Biochemist: Which surface does this minibinder cover on its target, a DUF3592 domain-containing protein from Sphaerotilaceae?

Target: MAHQMAIPVNIGKRGLVQALTPTFLLPALFCAAAAWEETPFGPLSTTTATLEVMSKRGRTTGSMFLFDEHRGHCAANLCFRRGLEARGGETFTVERDSRGVVFSVSDQRGQIVSPEAVQQAFLRHLAWGSAWLSLFGLGVARLLSRRRFSDE

Starting binder: PSPSEAFDMIIELFLQQLPVLEKELQKELQAAQQRKQQQPPGSPDAKEDEELIQLYQKALALIDEARAAESREEFMAKVNKLLIVAINIIIV

Structural biologist: A largely hydrophobic helical face, including L16, L20, F24 and F30, and polar loops around R59 and H73. All structures and binding effects here are computed, not measured. Replaced residues belong to the binder, and their partners to the target. The template is the best design so far.

Biochemist: A86 rests on L20, and I89's backbone hydrogen-bonds to K13. What do A86->Y and I89->M do?

Structural biologist: The design ranks far worse. Tyrosine reaches L20 and F24, while methionine only grazes K13 and L16. Crowding or the lost hydrogen bond could be responsible.

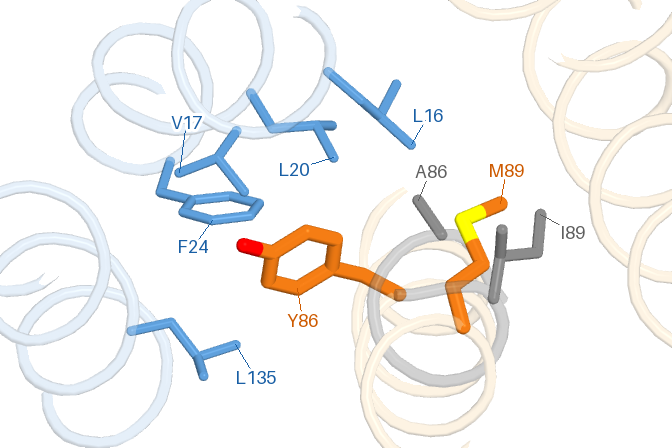
A86->Y and I89->M beside target L16, L20 and F24, with old side chains gray, new ones orange and target residues blue. Here and below, any dashes link polar atoms that lie close in one sampled model; the text counts only contacts that most of the models share.

Biochemist: F7 lies against F30, A33 and A34. What about F7->W, with I89->F at the K13 contact?

Structural biologist: That is far inferior by the score. Tryptophan hydrogen-bonds to E37 but leaves A33; phenylalanine meets L16 and L20 but loses K13. Larger rings may fit this face poorly.

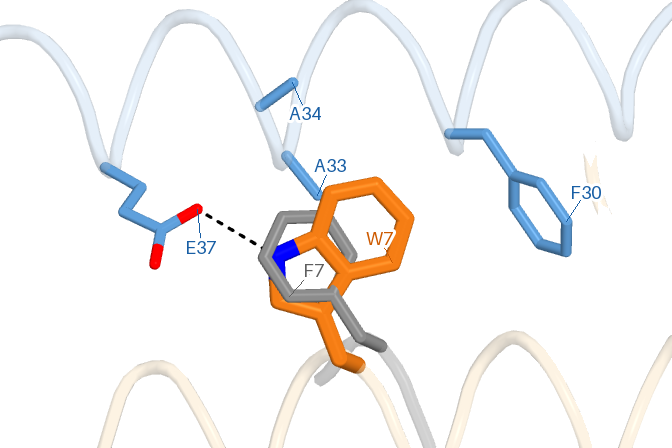
F7->W beside target F30, A33, A34 and E37.

Biochemist: L13 touches L26, and L21 touches L20. How do L13->F and L21->M fare?

Structural biologist: They are predicted to be very harmful together. The binder has no reliable placement, so contacts cannot explain why. Both stay hydrophobic, so shape may matter.

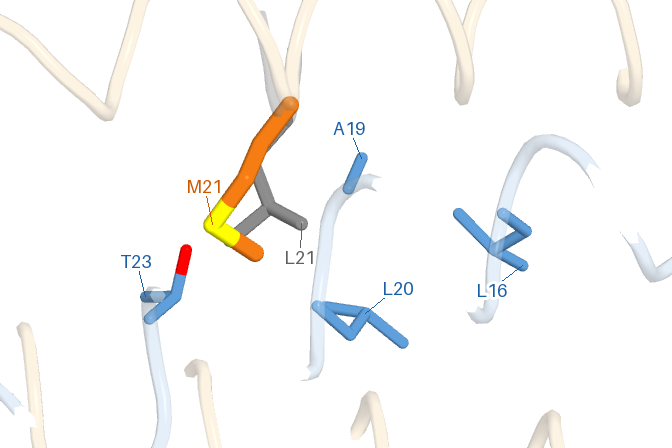
L21->M beside target L16, A19, L20 and T23.

Biochemist: And L25->P with S71->G? L25 contacts L16, while S71 brushes R59.

Structural biologist: Binding is much less likely, by the model, and the arrangement is uncertain. Proline may disrupt the binder's first helix, and glycine may loosen its loop.

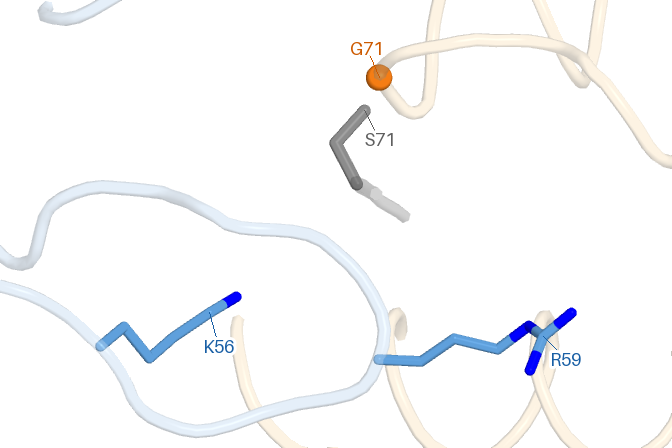
S71->G beside target K56 and R59.

Biochemist: Suppose S4, against H73, and L25, against L16, undergo S4->H and L25->K?

Structural biologist: This ranks far worse, with no dependable docking. Lysine would put charge against a leucine, though histidine could contribute too.

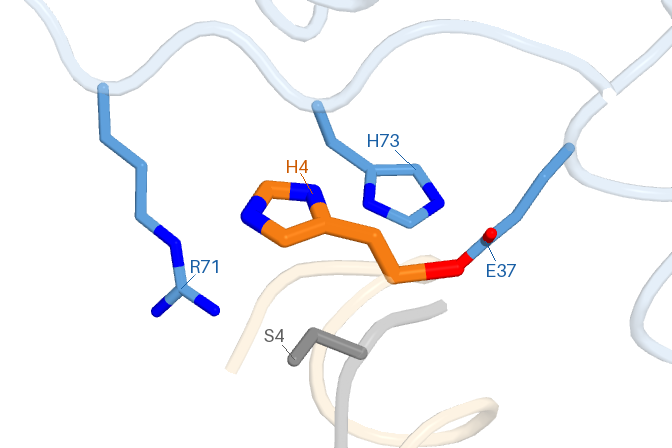
S4->H beside target E37, R71 and H73.

Biochemist: L15 leans on R59, and E73 hydrogen-bonds to N77. What follows from L15->Q and E73->Q?

Structural biologist: The pair is far inferior by the score. No trustworthy complex emerges, leaving the cause open, although E73->Q does remove a negative charge near the target's R81.

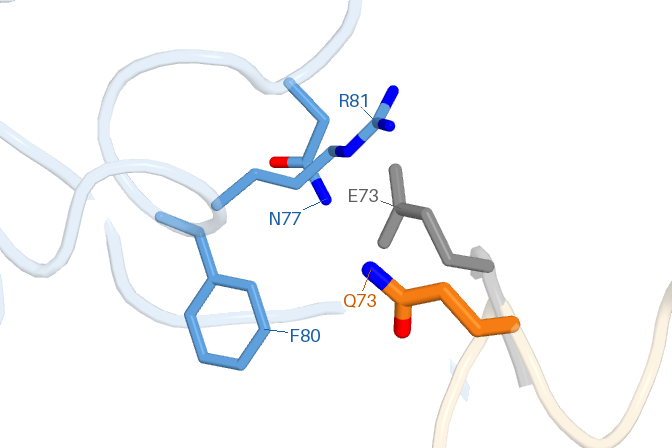
E73->Q beside target N77, F80 and R81.

Biochemist: E24 meets G15 and L16; L83 nestles among T23, F24, P27 and W132. What of E24->N and L83->Y?

Structural biologist: The design is much less likely to bind, by the model, and its position is unresolved. Tyrosine may be too large for such an enclosed spot, but its effect is not isolated.

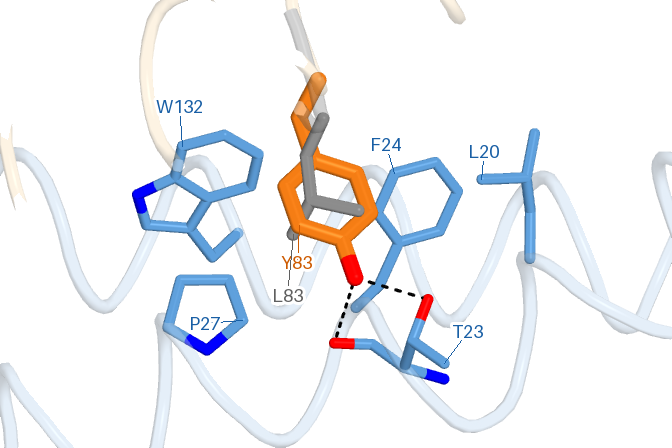
L83->Y beside target T23, F24, P27 and W132.

Biochemist: S4 touches H73, and I11 touches T60. How about S4->E and I11->E?

Structural biologist: That ranks better and becomes the template. E4 stays against H73, while E11 forms a salt bridge with R59. Pairing with that arginine plausibly helps, though the replacements share the credit.

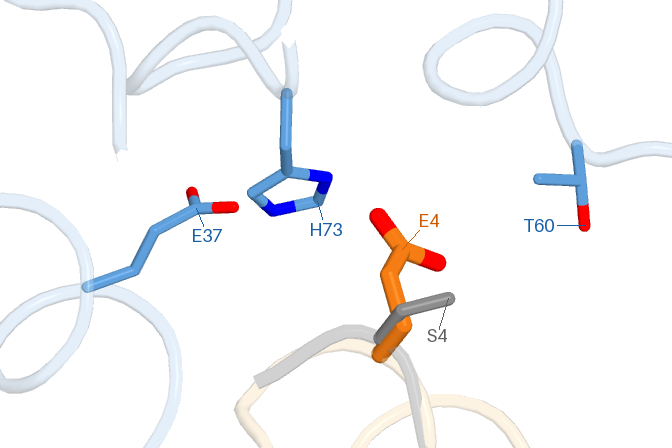
S4->E beside target E37, T60 and H73.

Biochemist: L15 now only skims R59, and L25 still meets L16. What do L15->I and L25->F give?

Structural biologist: They are predicted to be very harmful, and the binder cannot be placed with confidence. Proline, lysine and phenylalanine at 25 all accompany this result, hinting that leucine fits particularly well, though none appears alone.

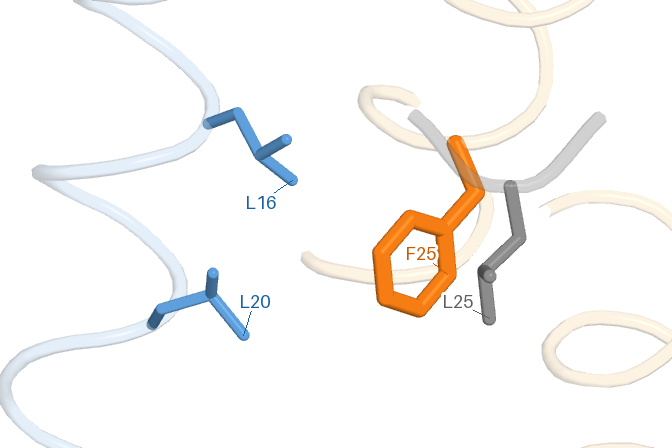
L25->F beside target L16 and L20.

Biochemist: What about L15->D, at that faint R59 contact, with E70->R, where glutamate has no steady partner?

Structural biologist: The pair is predicted to be harmless, ranking about the same, so the template stays. D15 forms a salt bridge with R59, and R70 finds no lasting contact. The binder's E11 already pairs with R59, so another acid may add little.

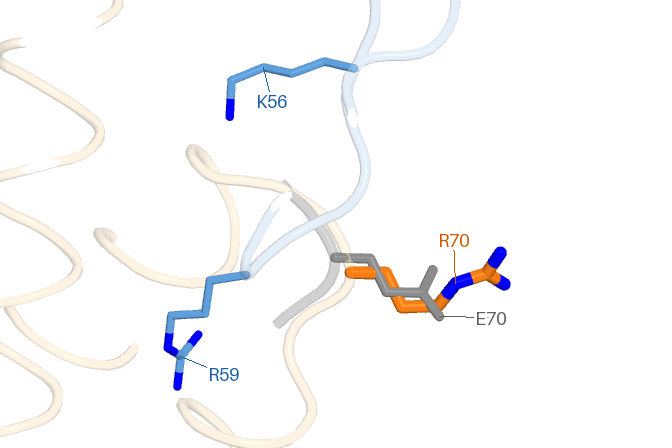
E70->R beside target K56 and R59.

Biochemist: S71 has no stable partner, and I90 sits on V17 and L20. What happens with S71->W and I90->L?

Structural biologist: This design is superior by the score and becomes the template. W71 lies against K56, T61 and F80, while L90 keeps the same partners. The ring's added burial is a likely reason, though leucine may also fit more snugly.

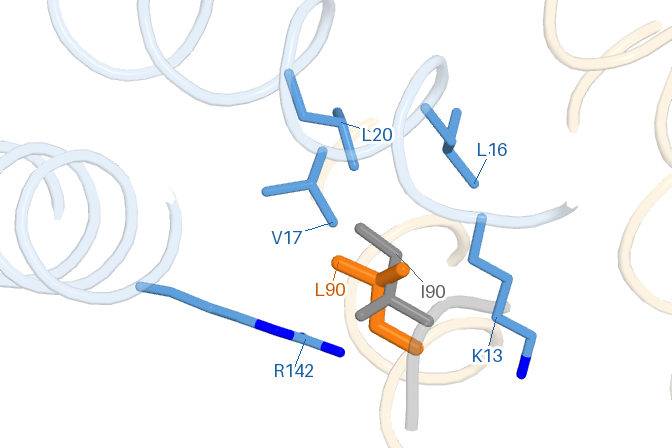
I90->L beside target L16, V17 and L20.

Biochemist: E28 touches G12 and K13, hydrogen-bonding to the latter's backbone, and W71 has those loop contacts. What about E28->K and W71->S?

Structural biologist: It ranks worse. K28 hydrogen-bonds to the G12 backbone instead, and serine holds nothing steadily. That fits a useful role for tryptophan, but placing lysine near K13 could also cost something.

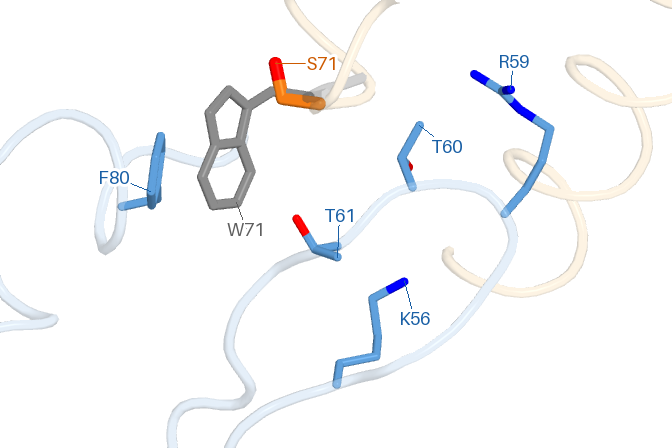
W71->S beside target K56, T61 and F80.

Biochemist: And L15->E with L90->G? L15 grazes R59, while L90 covers V17 and L20.

Structural biologist: By the model, binding is far less likely. E15 still only grazes R59, and G90 abandons both partners, just brushing R142. Losing hydrophobic cover at the helix's end seems the likelier cause.

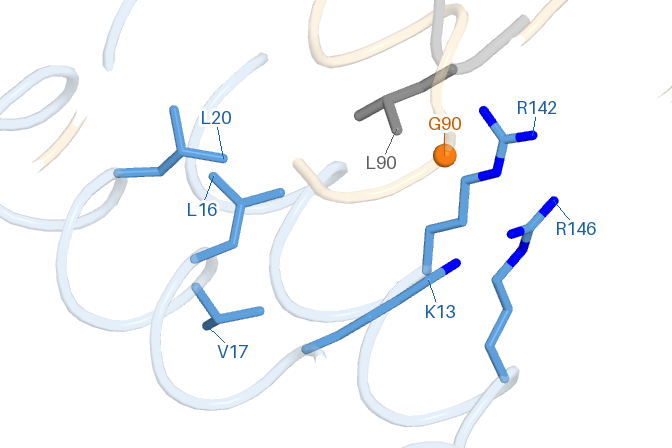
L90->G beside target V17, L20 and R142.

Biochemist: With L15 skimming R59 and E24 against G15 and L16, how do L15->I and E24->Q compare?

Structural biologist: They are far inferior by the score. I15 reaches T60 and Q24 adds A19, but the binder's Q17 loses its hydrogen bonds to T23 and the A19 backbone. Those may matter more than the added contacts.

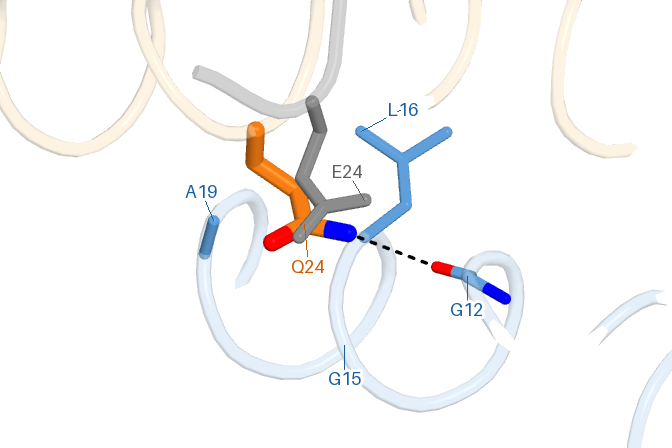
E24->Q beside target G15, L16 and A19.

Biochemist: E4 hydrogen-bonds to T60 and H73, close to the like-charged E37; Q39 has no steady partner. What do E4->R and Q39->D do?

Structural biologist: They are predicted to be harmful. R4 loses those bonds and approaches the target's R71, while D39 stays unengaged. Arginine seems to trade one repulsion for another, without compensating hydrogen bonds.

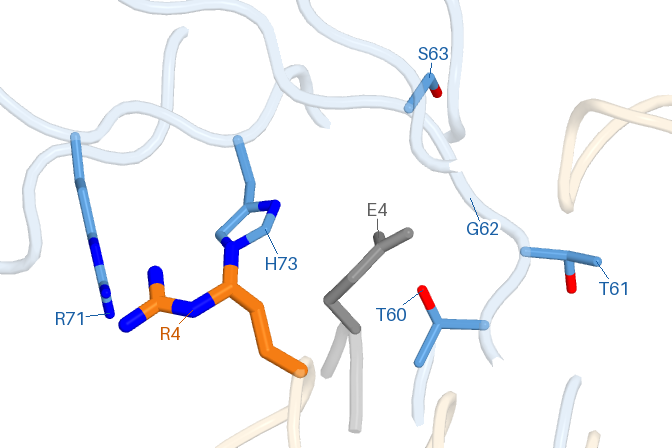
E4->R beside target T60, R71 and H73.

Biochemist: V20 brushes A19, and E24 rests on G15 and L16. What about V20->I and E24->D?

Structural biologist: The design ranks far worse. I20 has no consistent contact, and D24 hardly reaches L16 and A19. Aspartate may be too short, but glutamine at 24 also accompanies a large drop, so length may be only part of it.

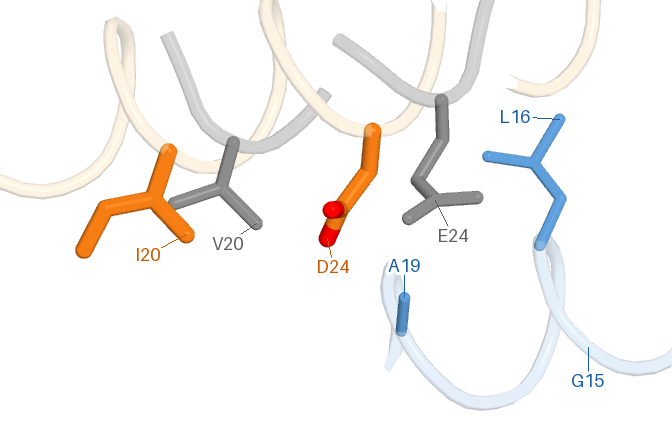
V20->I and E24->D beside target G15, L16 and A19.

Biochemist: E4 bonds to T60 and H73, and L90 lies on V17 and L20. How do E4->R and L90->V fare?

Structural biologist: They are much less likely to bind, by the model, with no credible placement. The drop exceeds that of the other design with E4->R, suggesting that the shorter valine adds a penalty.

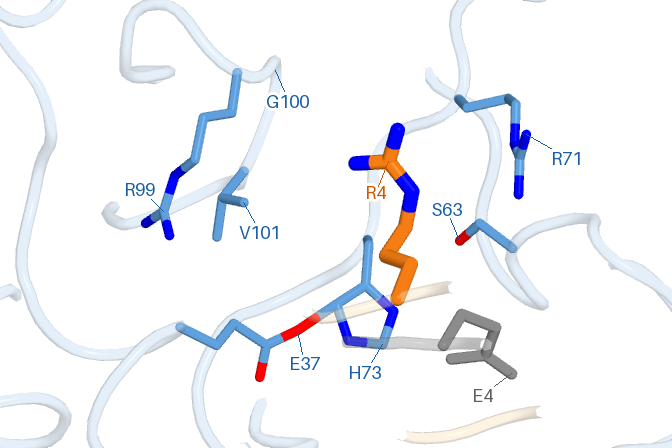
E4->R beside target E37, R71 and H73.

Biochemist: Which design is best overall?

Structural biologist: The template carrying S4->E, I11->E, S71->W and I90->L. It ranks far better than the start, and its predicted interface is confident.

Final binder: PSPEEAFDMIEELFLQQLPVLEKELQKELQAAQQRKQQQPPGSPDAKEDEELIQLYQKALALIDEARAAEWREEFMAKVNKLLIVAINILIV

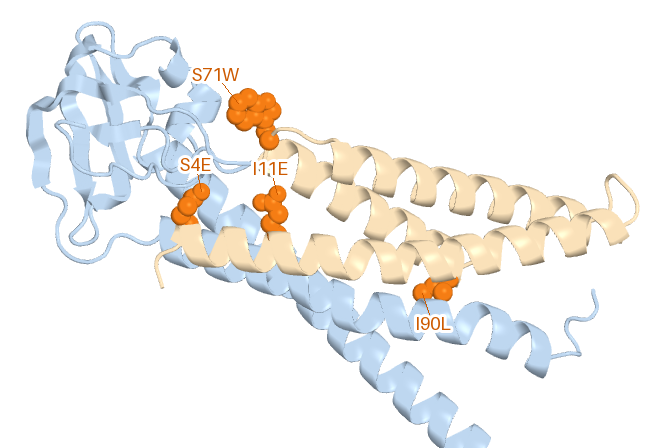
The final complex, with the target pale blue, the binder pale orange and side chains that differ from the start as orange spheres.

Biochemist: What does this target want from a binder?

Structural biologist: The predictions favor closely fitted hydrophobic side chains along its helical face: the binder's F7, I10, L13 and F14 over the target's L26 to A34 stretch, and the binder's L21, L25, L83, A86, I87 and L90 around the target's L16, L20 and F24. At the target's loops, they favor glutamate at binder position 4 for hydrogen bonds, glutamate at 11 for R59, and tryptophan at 71 against K56, T61 and F80. They also favor keeping the binder's Q17 hydrogen bonds and its glutamates at 24, 28 and 73.

They disfavor larger rings at binder positions 7, 13, 83 and 86, replacing leucine at 25, shrinking 90, and positive charge at 4 or 28. Since every replacement comes paired with another, these preferences remain inferences.